# Changing a nanobody's interface with Clos_1471

The target was Clos_1471, a UPF0102 protein from Alkaliphilus oremlandii, and the binder was a nanobody of 124 residues.

Target sequence: MNKKIGAIGEQLAVHYLKNKGYRILDCNYRTRLGEIDIIAILNDTIVFVEVKTRSSGAFGTPSEAVNYKKQMTIRRVSQQYLLSNRIGEDDWNLRFDVIEVQLIEKKYKINHMENAF

Starting nanobody: QVKLEESGGGLVQAGGSLRLSCAASERDDNIYLRAWFRQAPGAEREFVAVILLPKGTTYYADSVKGRFTISRDNAKVTVYLQMNNLKREDTAVYFCAVSSSIVITTPPEDYLYWGQGTQVTVSS

This is the structural model for those sequences.
Amino acid sequence: MNKKIGAIGEQLAVHYLKNKGYRILDCNYRTRLGEIDIIAILNDTIVFVEVKTRSSGAFGTPSEAVNYKKQMTIRRVSQQYLLSNRIGEDDWNLRFDVIEVQLIEKKYKINHMENAF
Amino acid sequence: QVKLEESGGGLVQAGGSLRLSCAASERDDNIYLRAWFRQAPGAEREFVAVILLPKGTTYYADSVKGRFTISRDNAKVTVYLQMNNLKREDTAVYFCAVSSSIVITTPPEDYLYWGQGTQVTVSS
Repeated sequence: MNKKIGAIGEQLAVHYLKNKGYRILDCNYRTRLGEIDIIAILNDTIVFVEVKTRSSGAFGTPSEAVNYKKQMTIRRVSQQYLLSNRIGEDDWNLRFDVIEVQLIEKKYKINHMENAF
Repeated sequence: QVKLEESGGGLVQAGGSLRLSCAASERDDNIYLRAWFRQAPGAEREFVAVILLPKGTTYYADSVKGRFTISRDNAKVTVYLQMNNLKREDTAVYFCAVSSSIVITTPPEDYLYWGQGTQVTVSS
């Protein structure tokens, strides 16, 4: 159940990013250290995105921040991504975003937090 | 679909200079690598130079470093290759190519669009 909701949220986030002009470089990039949900690029910036999906069971629940341990994991996995793909950090700006997807009945809302950590 | 057209090739004496141009039919903001390759008779196509957008970082094959300069005109979606101090071993058909990859070492088979090539012949 939660995996299906998470997968829907990630697909909606991908769609949102494409509509904003981002190109998707990878989805669900995994290493032994962890996972990055979406890796995208816009202009001179490579963006590593954590997607948080909520289905409304309680209206008004505040958004949760990405905890420090998860932030560290994403940063470490992002370095693995860059190294394994021979991407020079000096050629690109790097950004870490959070996209919240709130599922509300047959609708959804996107909150895109740039530079979230 | 981007179409590429090279120009500026020709016959030149050793030590001379040529400037190649590669015009793209349209702007594509997802194209990050713009490169020149060359192929001498009987040889495999080899990398010459690449410019990585958007910051414009450039990389060169060792055999041309210091003699060739890749540059761009973003307003006209044109890439240039200034070739100075030309040598007989620079004789080849020069191809421009583009890729949506962001990896400098992207192999030729992963370049999306290729021009028809322009002949450069360096005489002694």

Numbering is sequential along each chain and follows no antibody scheme. The target's site comprised strand residues Arg23, Leu25, Ile41, Leu42 and Asn93, helix residues Asn85, Asp90 and Asp91, and loop residues Asn43, Asp44, Arg86, Ile87 and Trp92. At the start, all three of the nanobody's binding loops (CDR1, CDR2 and CDR3) touched it.

Every change was made in the binder, and each variant was compared with its parent, the best design up to that point. All structures and outcomes were computed predictions, with nothing measured at the bench.

## Leu52 to Thr, Ser100 to Met

The variant changing leucine 52 to threonine and serine 100 to methionine was predicted to lose affinity for the target. In the parent, Leu52 of CDR2 rested against the target's Asp91 and Trp92, while Ser100 of CDR3 made a backbone hydrogen bond to the target's Arg23. The variant could not be placed reliably, leaving the cause unknown, and it was dropped.

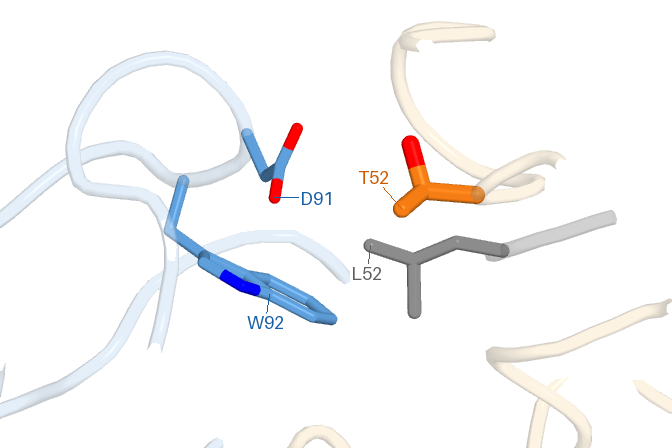
Leucine 52 to threonine beside Asp91 and Trp92, with the old side chain gray, the new one orange and target residues blue. Dashes in these pictures mark polar contacts in a single prediction; the description keeps to bonds found in a majority of the models.

## Ser100 to Asp, Val103 to Thr

Changing serine 100 to aspartate and valine 103 to threonine was expected to strengthen the complex. Val103 had only grazed the target, whereas threonine, similar in size but bearing a hydroxyl, hydrogen-bonded to the backbone of target Asn85 and lay against Arg86. Asp100 kept the backbone bond to target Arg23, and binder Ile102 gained one to target Trp92. Neither change was isolated, and both entered the new parent.

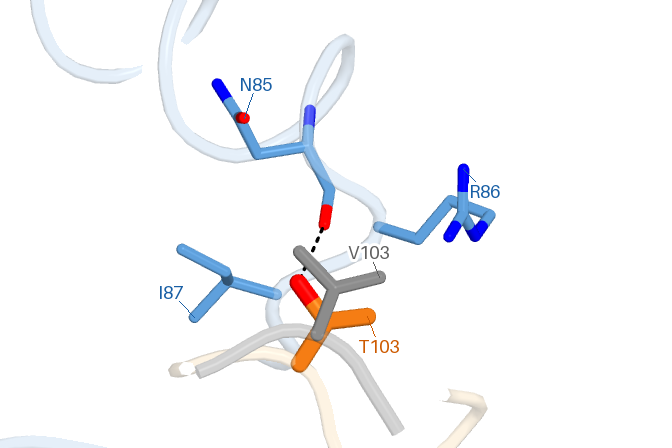
Valine 103 to threonine beside target Asn85, Arg86 and Ile87.

## Tyr32 to Lys, Thr103 to Val, Pro107 to Lys

When the binder took on tyrosine 32 to lysine, threonine 103 to valine and proline 107 to lysine, its predicted engagement was enhanced. Tyr32 of CDR1 had leaned on target Ile41 and Trp92. Lysine, a long chain tipped with an amine, kept the Trp92 contact and hydrogen-bonded to the backbone of target Asn43, as binder Asp29 now did too.

The restored Val103 traded threonine's contacts for a hydrophobic one with target Ile87, and position 107 made no lasting contact before or after. Asp100 also showed a salt bridge to target Arg23. The new polar contacts may explain the gain, though no single change could be credited. This variant became the parent.

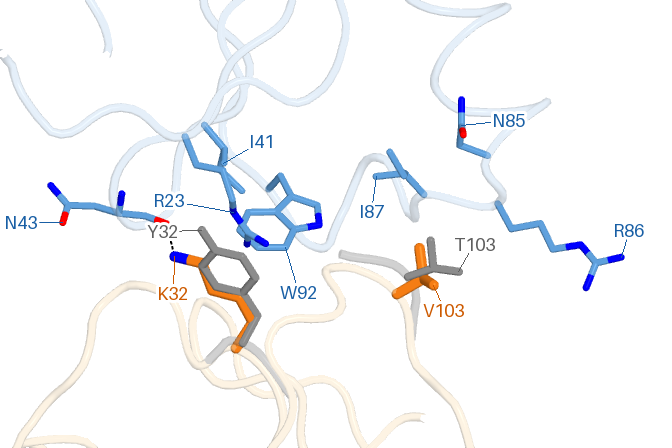
Tyrosine 32 to lysine and threonine 103 to valine near target Asn43, Ile87 and Trp92.

## Asp100 to Ser, Ser101 to Arg

With aspartate 100 to serine and serine 101 to arginine, the modelled interaction kept about the parent's strength. Position 100 lost its salt bridge to target Arg23 but retained the backbone bond, and neither residue at 101 engaged the target consistently. A new salt bridge between binder Lys76 and target Asp44 may have compensated. The parent was retained.

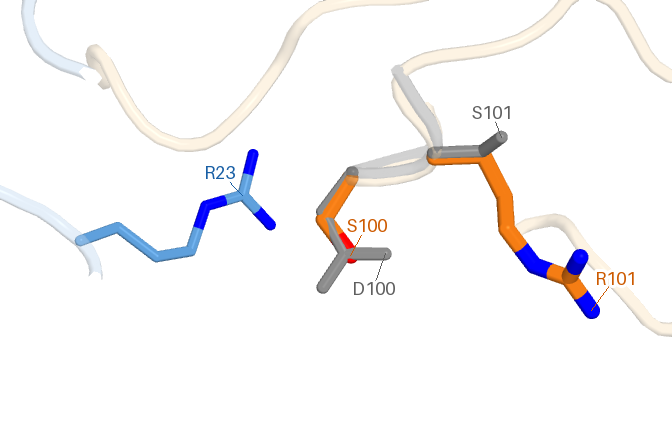
Aspartate 100 to serine and serine 101 to arginine, with target Arg23.

## Asn30 to Arg, Thr57 to Arg

Within the binder, changing asparagine 30 to arginine and threonine 57 to arginine did not appreciably alter predicted affinity. Position 30 still only brushed target Arg23. Arg57 replaced a hydrogen bond to target Asp91 with packing and a salt bridge, but binder Asp29 lost its bond to target Asn43, perhaps cancelling any benefit. Neither change was kept.

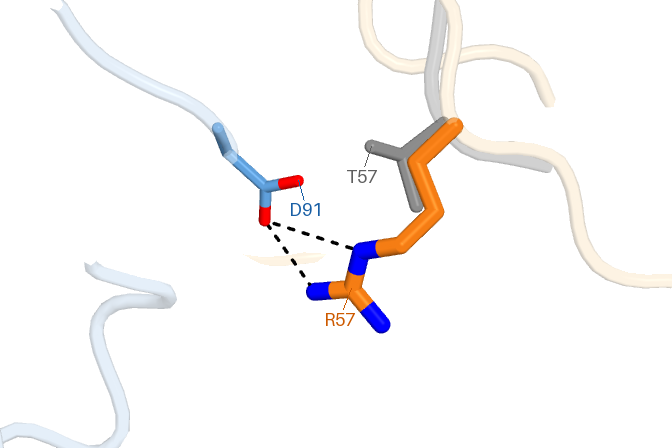
Threonine 57 to arginine beside target Asp91.

## Asp29 to Asn, Asp100 to Ser, Ile102 to Asn

The variant combining aspartate 29 to asparagine, aspartate 100 to serine and isoleucine 102 to asparagine was predicted to lose much affinity and was discarded. No dependable bound structure emerged. The parent's Ile102 sat against the target's hydrophobic Leu25, Ile87 and Trp92, a plausibly poor setting for a polar amide, although the two lost charges could also have mattered.

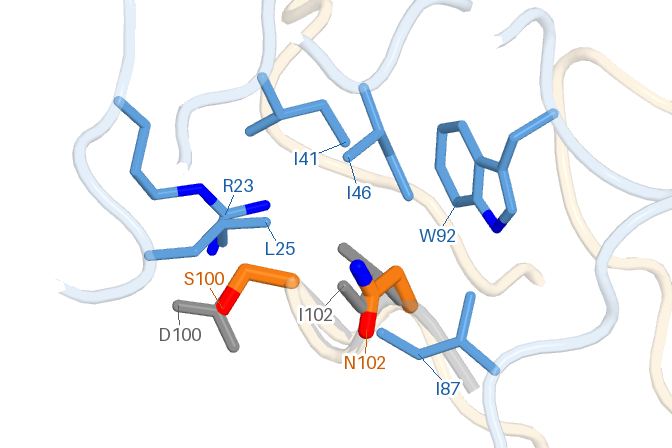
Isoleucine 102 to asparagine and aspartate 100 to serine, overlaid on the parent's pose near target Arg23, Leu25 and Trp92.

## Leu52 to Ile, Asp100 to Glu, Ile102 to Met

Changing leucine 52 to isoleucine, aspartate 100 to glutamate and isoleucine 102 to methionine was expected to weaken the complex greatly, so the parent stayed. Each change preserved chemical class while altering length or branching, which suggests that shape mattered. The variant's placement was too uncertain to show where.

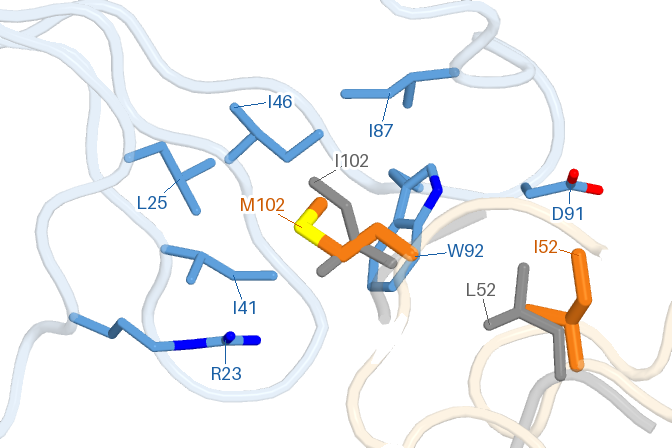
Isoleucine 102 to methionine and leucine 52 to isoleucine near target Leu25, Asp91 and Trp92.

## Asp29 to Asn, Leu52 to Phe, Ile102 to Val

When the binder took on aspartate 29 to asparagine, leucine 52 to phenylalanine and isoleucine 102 to valine, its predicted engagement was severely impaired. No convincing arrangement was found. Valine may have underfilled the hydrophobic patch, or phenylalanine may have crowded target Asp91, and Asp29's bond to target Asn43 was also at stake. The variant was dropped.

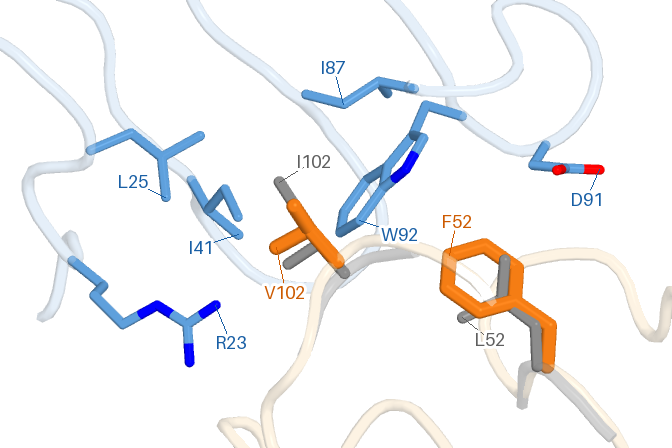
Isoleucine 102 to valine and leucine 52 to phenylalanine near target Ile87, Asp91 and Trp92.

## Leu52 to Trp, Lys55 to Phe, Ile102 to Met

With leucine 52 to tryptophan, lysine 55 to phenylalanine and isoleucine 102 to methionine, the modelled interaction lost much of its strength and had no reliable geometry. The parent's Lys55 lay along target Asp91 and Trp92 and hydrogen-bonded to Asn93. A phenylalanine side chain cannot form that bond, and two new rings may have overfilled this region. The parent stood.

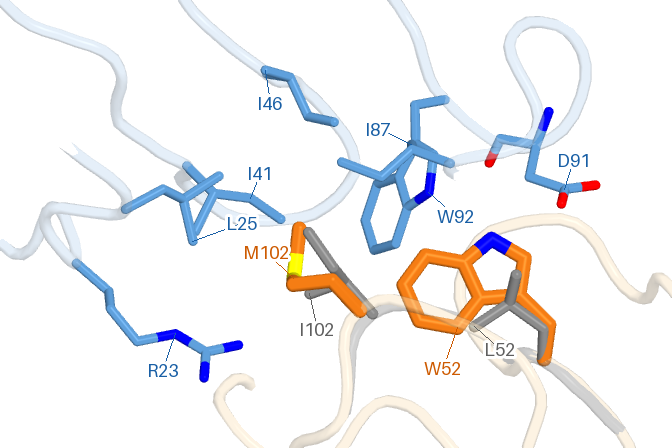
Isoleucine 102 to methionine and leucine 52 to tryptophan, overlaid on the parent's pose near target Leu25, Asp91 and Trp92.

## Asn30 to Gly, Lys55 to Gln, Val103 to Leu

Changing asparagine 30 to glycine, lysine 55 to glutamine and valine 103 to leucine sharply decreased predicted affinity, and none was kept. With no trustworthy structure, the reasons were conjectural. Glycine could loosen CDR1, glutamine removed a positive charge near target Asp91, and leucine added bulk beside target Ile87.

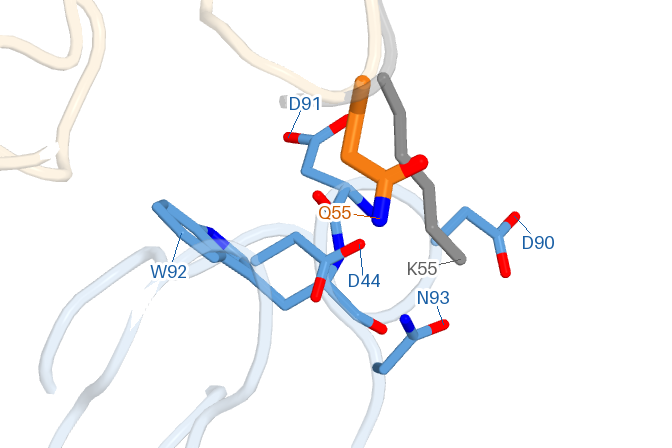
Lysine 55 to glutamine, overlaid on the parent's pose near target Asp91, Trp92 and Asn93.

## Asp100 to Phe, Ile102 to Phe

The variant changing aspartate 100 to phenylalanine and isoleucine 102 to phenylalanine was predicted to lose a great deal of affinity. Phe102 still touched target Leu25, Ile87 and Trp92, but its backbone bond to Trp92 was gone. So were the salt bridge to target Arg23, Asp29's bond to target Asn43 and Pro54's contact with target Trp92. The rings may have displaced neighbouring loops, and the variant was set aside.

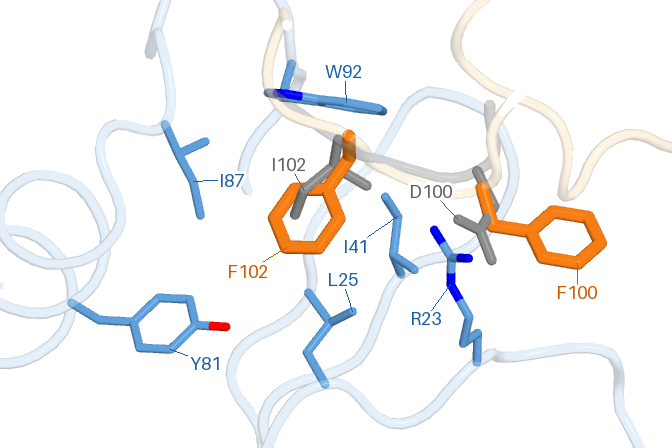
Isoleucine 102 and aspartate 100 to phenylalanine near target Arg23, Leu25 and Trp92.

## Thr57 to Ile, Ile102 to Leu

Changing threonine 57 to isoleucine and isoleucine 102 to leucine was expected to leave the complex about as strong. Ile57 exchanged a hydrogen bond to target Asp91 for packing. Leu102 touched target Ile41 instead of Ile87 while keeping Leu25, Trp92 and the backbone bond, perhaps because it matches isoleucine in size. Binder Pro54 shifted from target Trp92 to Asn43. The parent remained.

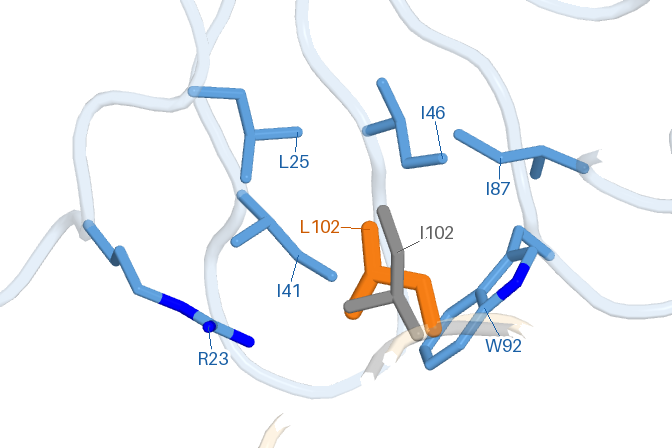
Isoleucine 102 to leucine among target Leu25, Ile41, Ile87 and Trp92.

## Pro54 to Leu, Asp100 to Asn

When the binder took on proline 54 to leucine and aspartate 100 to asparagine, its predicted engagement was impaired. Leu54 stayed against target Asp44 but met Asn43 in place of Trp92. Neutral Asn100 kept only the backbone bond to target Arg23, and binder Asp29 lost its bond to target Asn43. These losses may have added up, and neither change was carried forward.

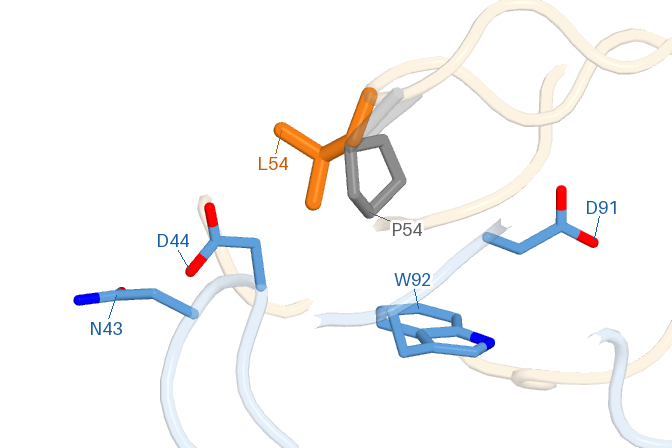
Proline 54 to leucine near target Asn43, Asp44 and Trp92.

## Pro54 to Ala, Lys55 to Arg, Asp100 to Glu

With proline 54 to alanine, lysine 55 to arginine and aspartate 100 to glutamate, the modelled interaction roughly kept its strength. Ala54 preserved proline's contacts with target Asp44 and Trp92. Arg55 retained lysine's partners and added a hydrogen bond to the backbone of target Asp90, possibly offsetting the salt bridge that Glu100 failed to make. The parent was kept.

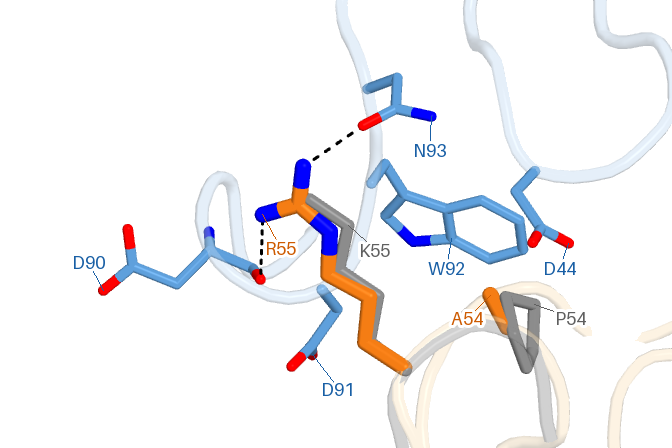
Lysine 55 to arginine and proline 54 to alanine near target Asp44, Asp90, Trp92 and Asn93.

## Lys32 to Arg, Leu52 to Phe, Ile102 to Val

Changing lysine 32 to arginine, leucine 52 to phenylalanine and isoleucine 102 to valine greatly decreased predicted affinity, and the variant was discarded. It yielded no dependable contacts to examine. Phe52 and Val102 had already fared badly in one combination, so arginine could not be singled out.

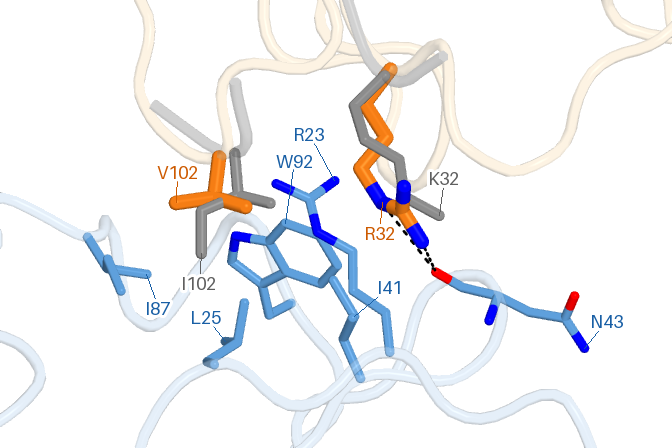
Isoleucine 102 to valine and lysine 32 to arginine near target Leu25, Asn43 and Trp92.

## Lys32 to Arg, Val103 to Asp

The variant changing lysine 32 to arginine and valine 103 to aspartate was predicted to lose much affinity, and its position on the target was uncertain. Arginine's broad tip may not have fitted where lysine reached target Asn43, while aspartate put a charge where valine had met target Ile87. The parent stayed.

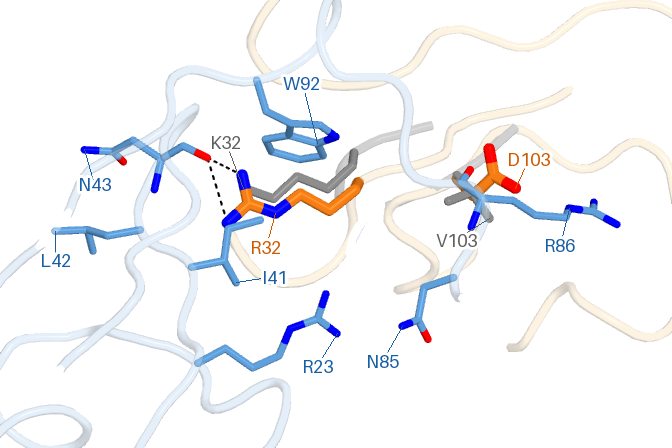
Lysine 32 to arginine and valine 103 to aspartate near target Asn43, Arg86 and Trp92.

## Ile102 to Leu, Val103 to Asp

Changing isoleucine 102 to leucine and valine 103 to aspartate was expected to weaken the complex, and neither was kept. Asp103 left target Ile87 for a salt bridge with Arg86, while Leu102 covered the hydrophobic patch but lost the backbone bond to target Trp92. Leucine had kept that bond alongside Val103, so aspartate may have pulled the loop out of position.

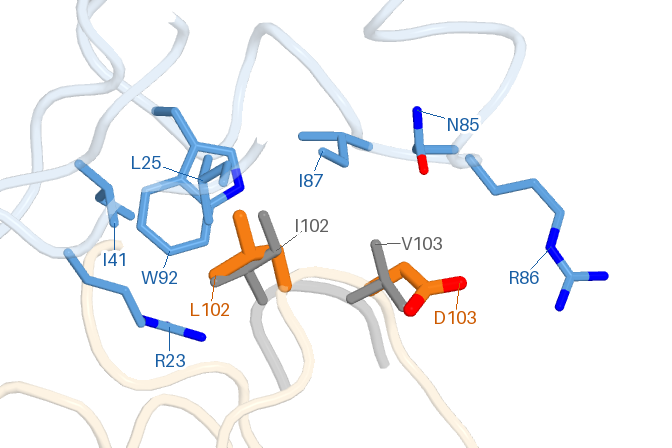
Isoleucine 102 to leucine and valine 103 to aspartate near target Arg86, Ile87 and Trp92.

## The final design and what the target favored

The best design was the third variant, which carried tyrosine 32 to lysine, serine 100 to aspartate and proline 107 to lysine. Its predicted binding was far better than the starting nanobody's, with moderate confidence in the modelled interface.

Final nanobody: QVKLEESGGGLVQAGGSLRLSCAASERDDNIKLRAWFRQAPGAEREFVAVILLPKGTTYYADSVKGRFTISRDNAKVTVYLQMNNLKREDTAVYFCAVSDSIVITTKPEDYLYWGQGTQVTVSS

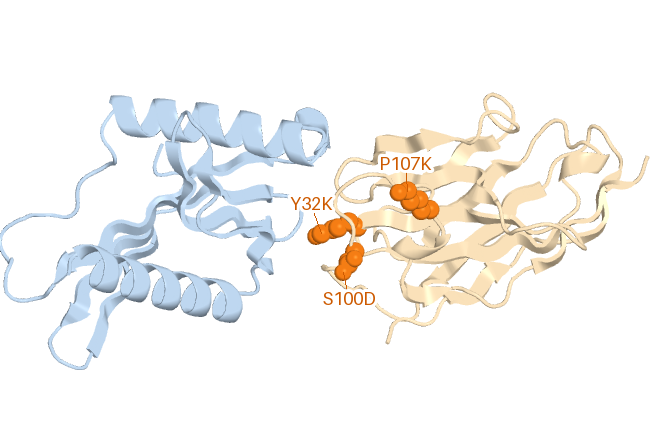
The final complex, with the target pale blue, the binder pale orange and side chains that differ from the start as orange spheres.

Because changes always came in groups, preferences at single positions are inferences. The predictions favored a binder surrounding target Trp92 with positions 32, 54, 55 and 102. They favored isoleucine, or possibly leucine, at 102 on the hydrophobic patch, with a compact valine or threonine at 103. In CDR1 they favored Lys32 and Asp29 bonding to the backbone of target Asn43, and in CDR2, Leu52, a small residue at 54 and a long, positive one at 55. Aspartate at 100 suited target Arg23, although serine and glutamate were tolerated in some combinations, and position 57 accepted varied chemistry.

The predictions disfavored combinations that replaced Leu52, removed the charge at 55, placed arginine at 32, or put aspartate or leucine at 103. They were strongly against every variant with a smaller, polar, longer or aromatic side chain at 102.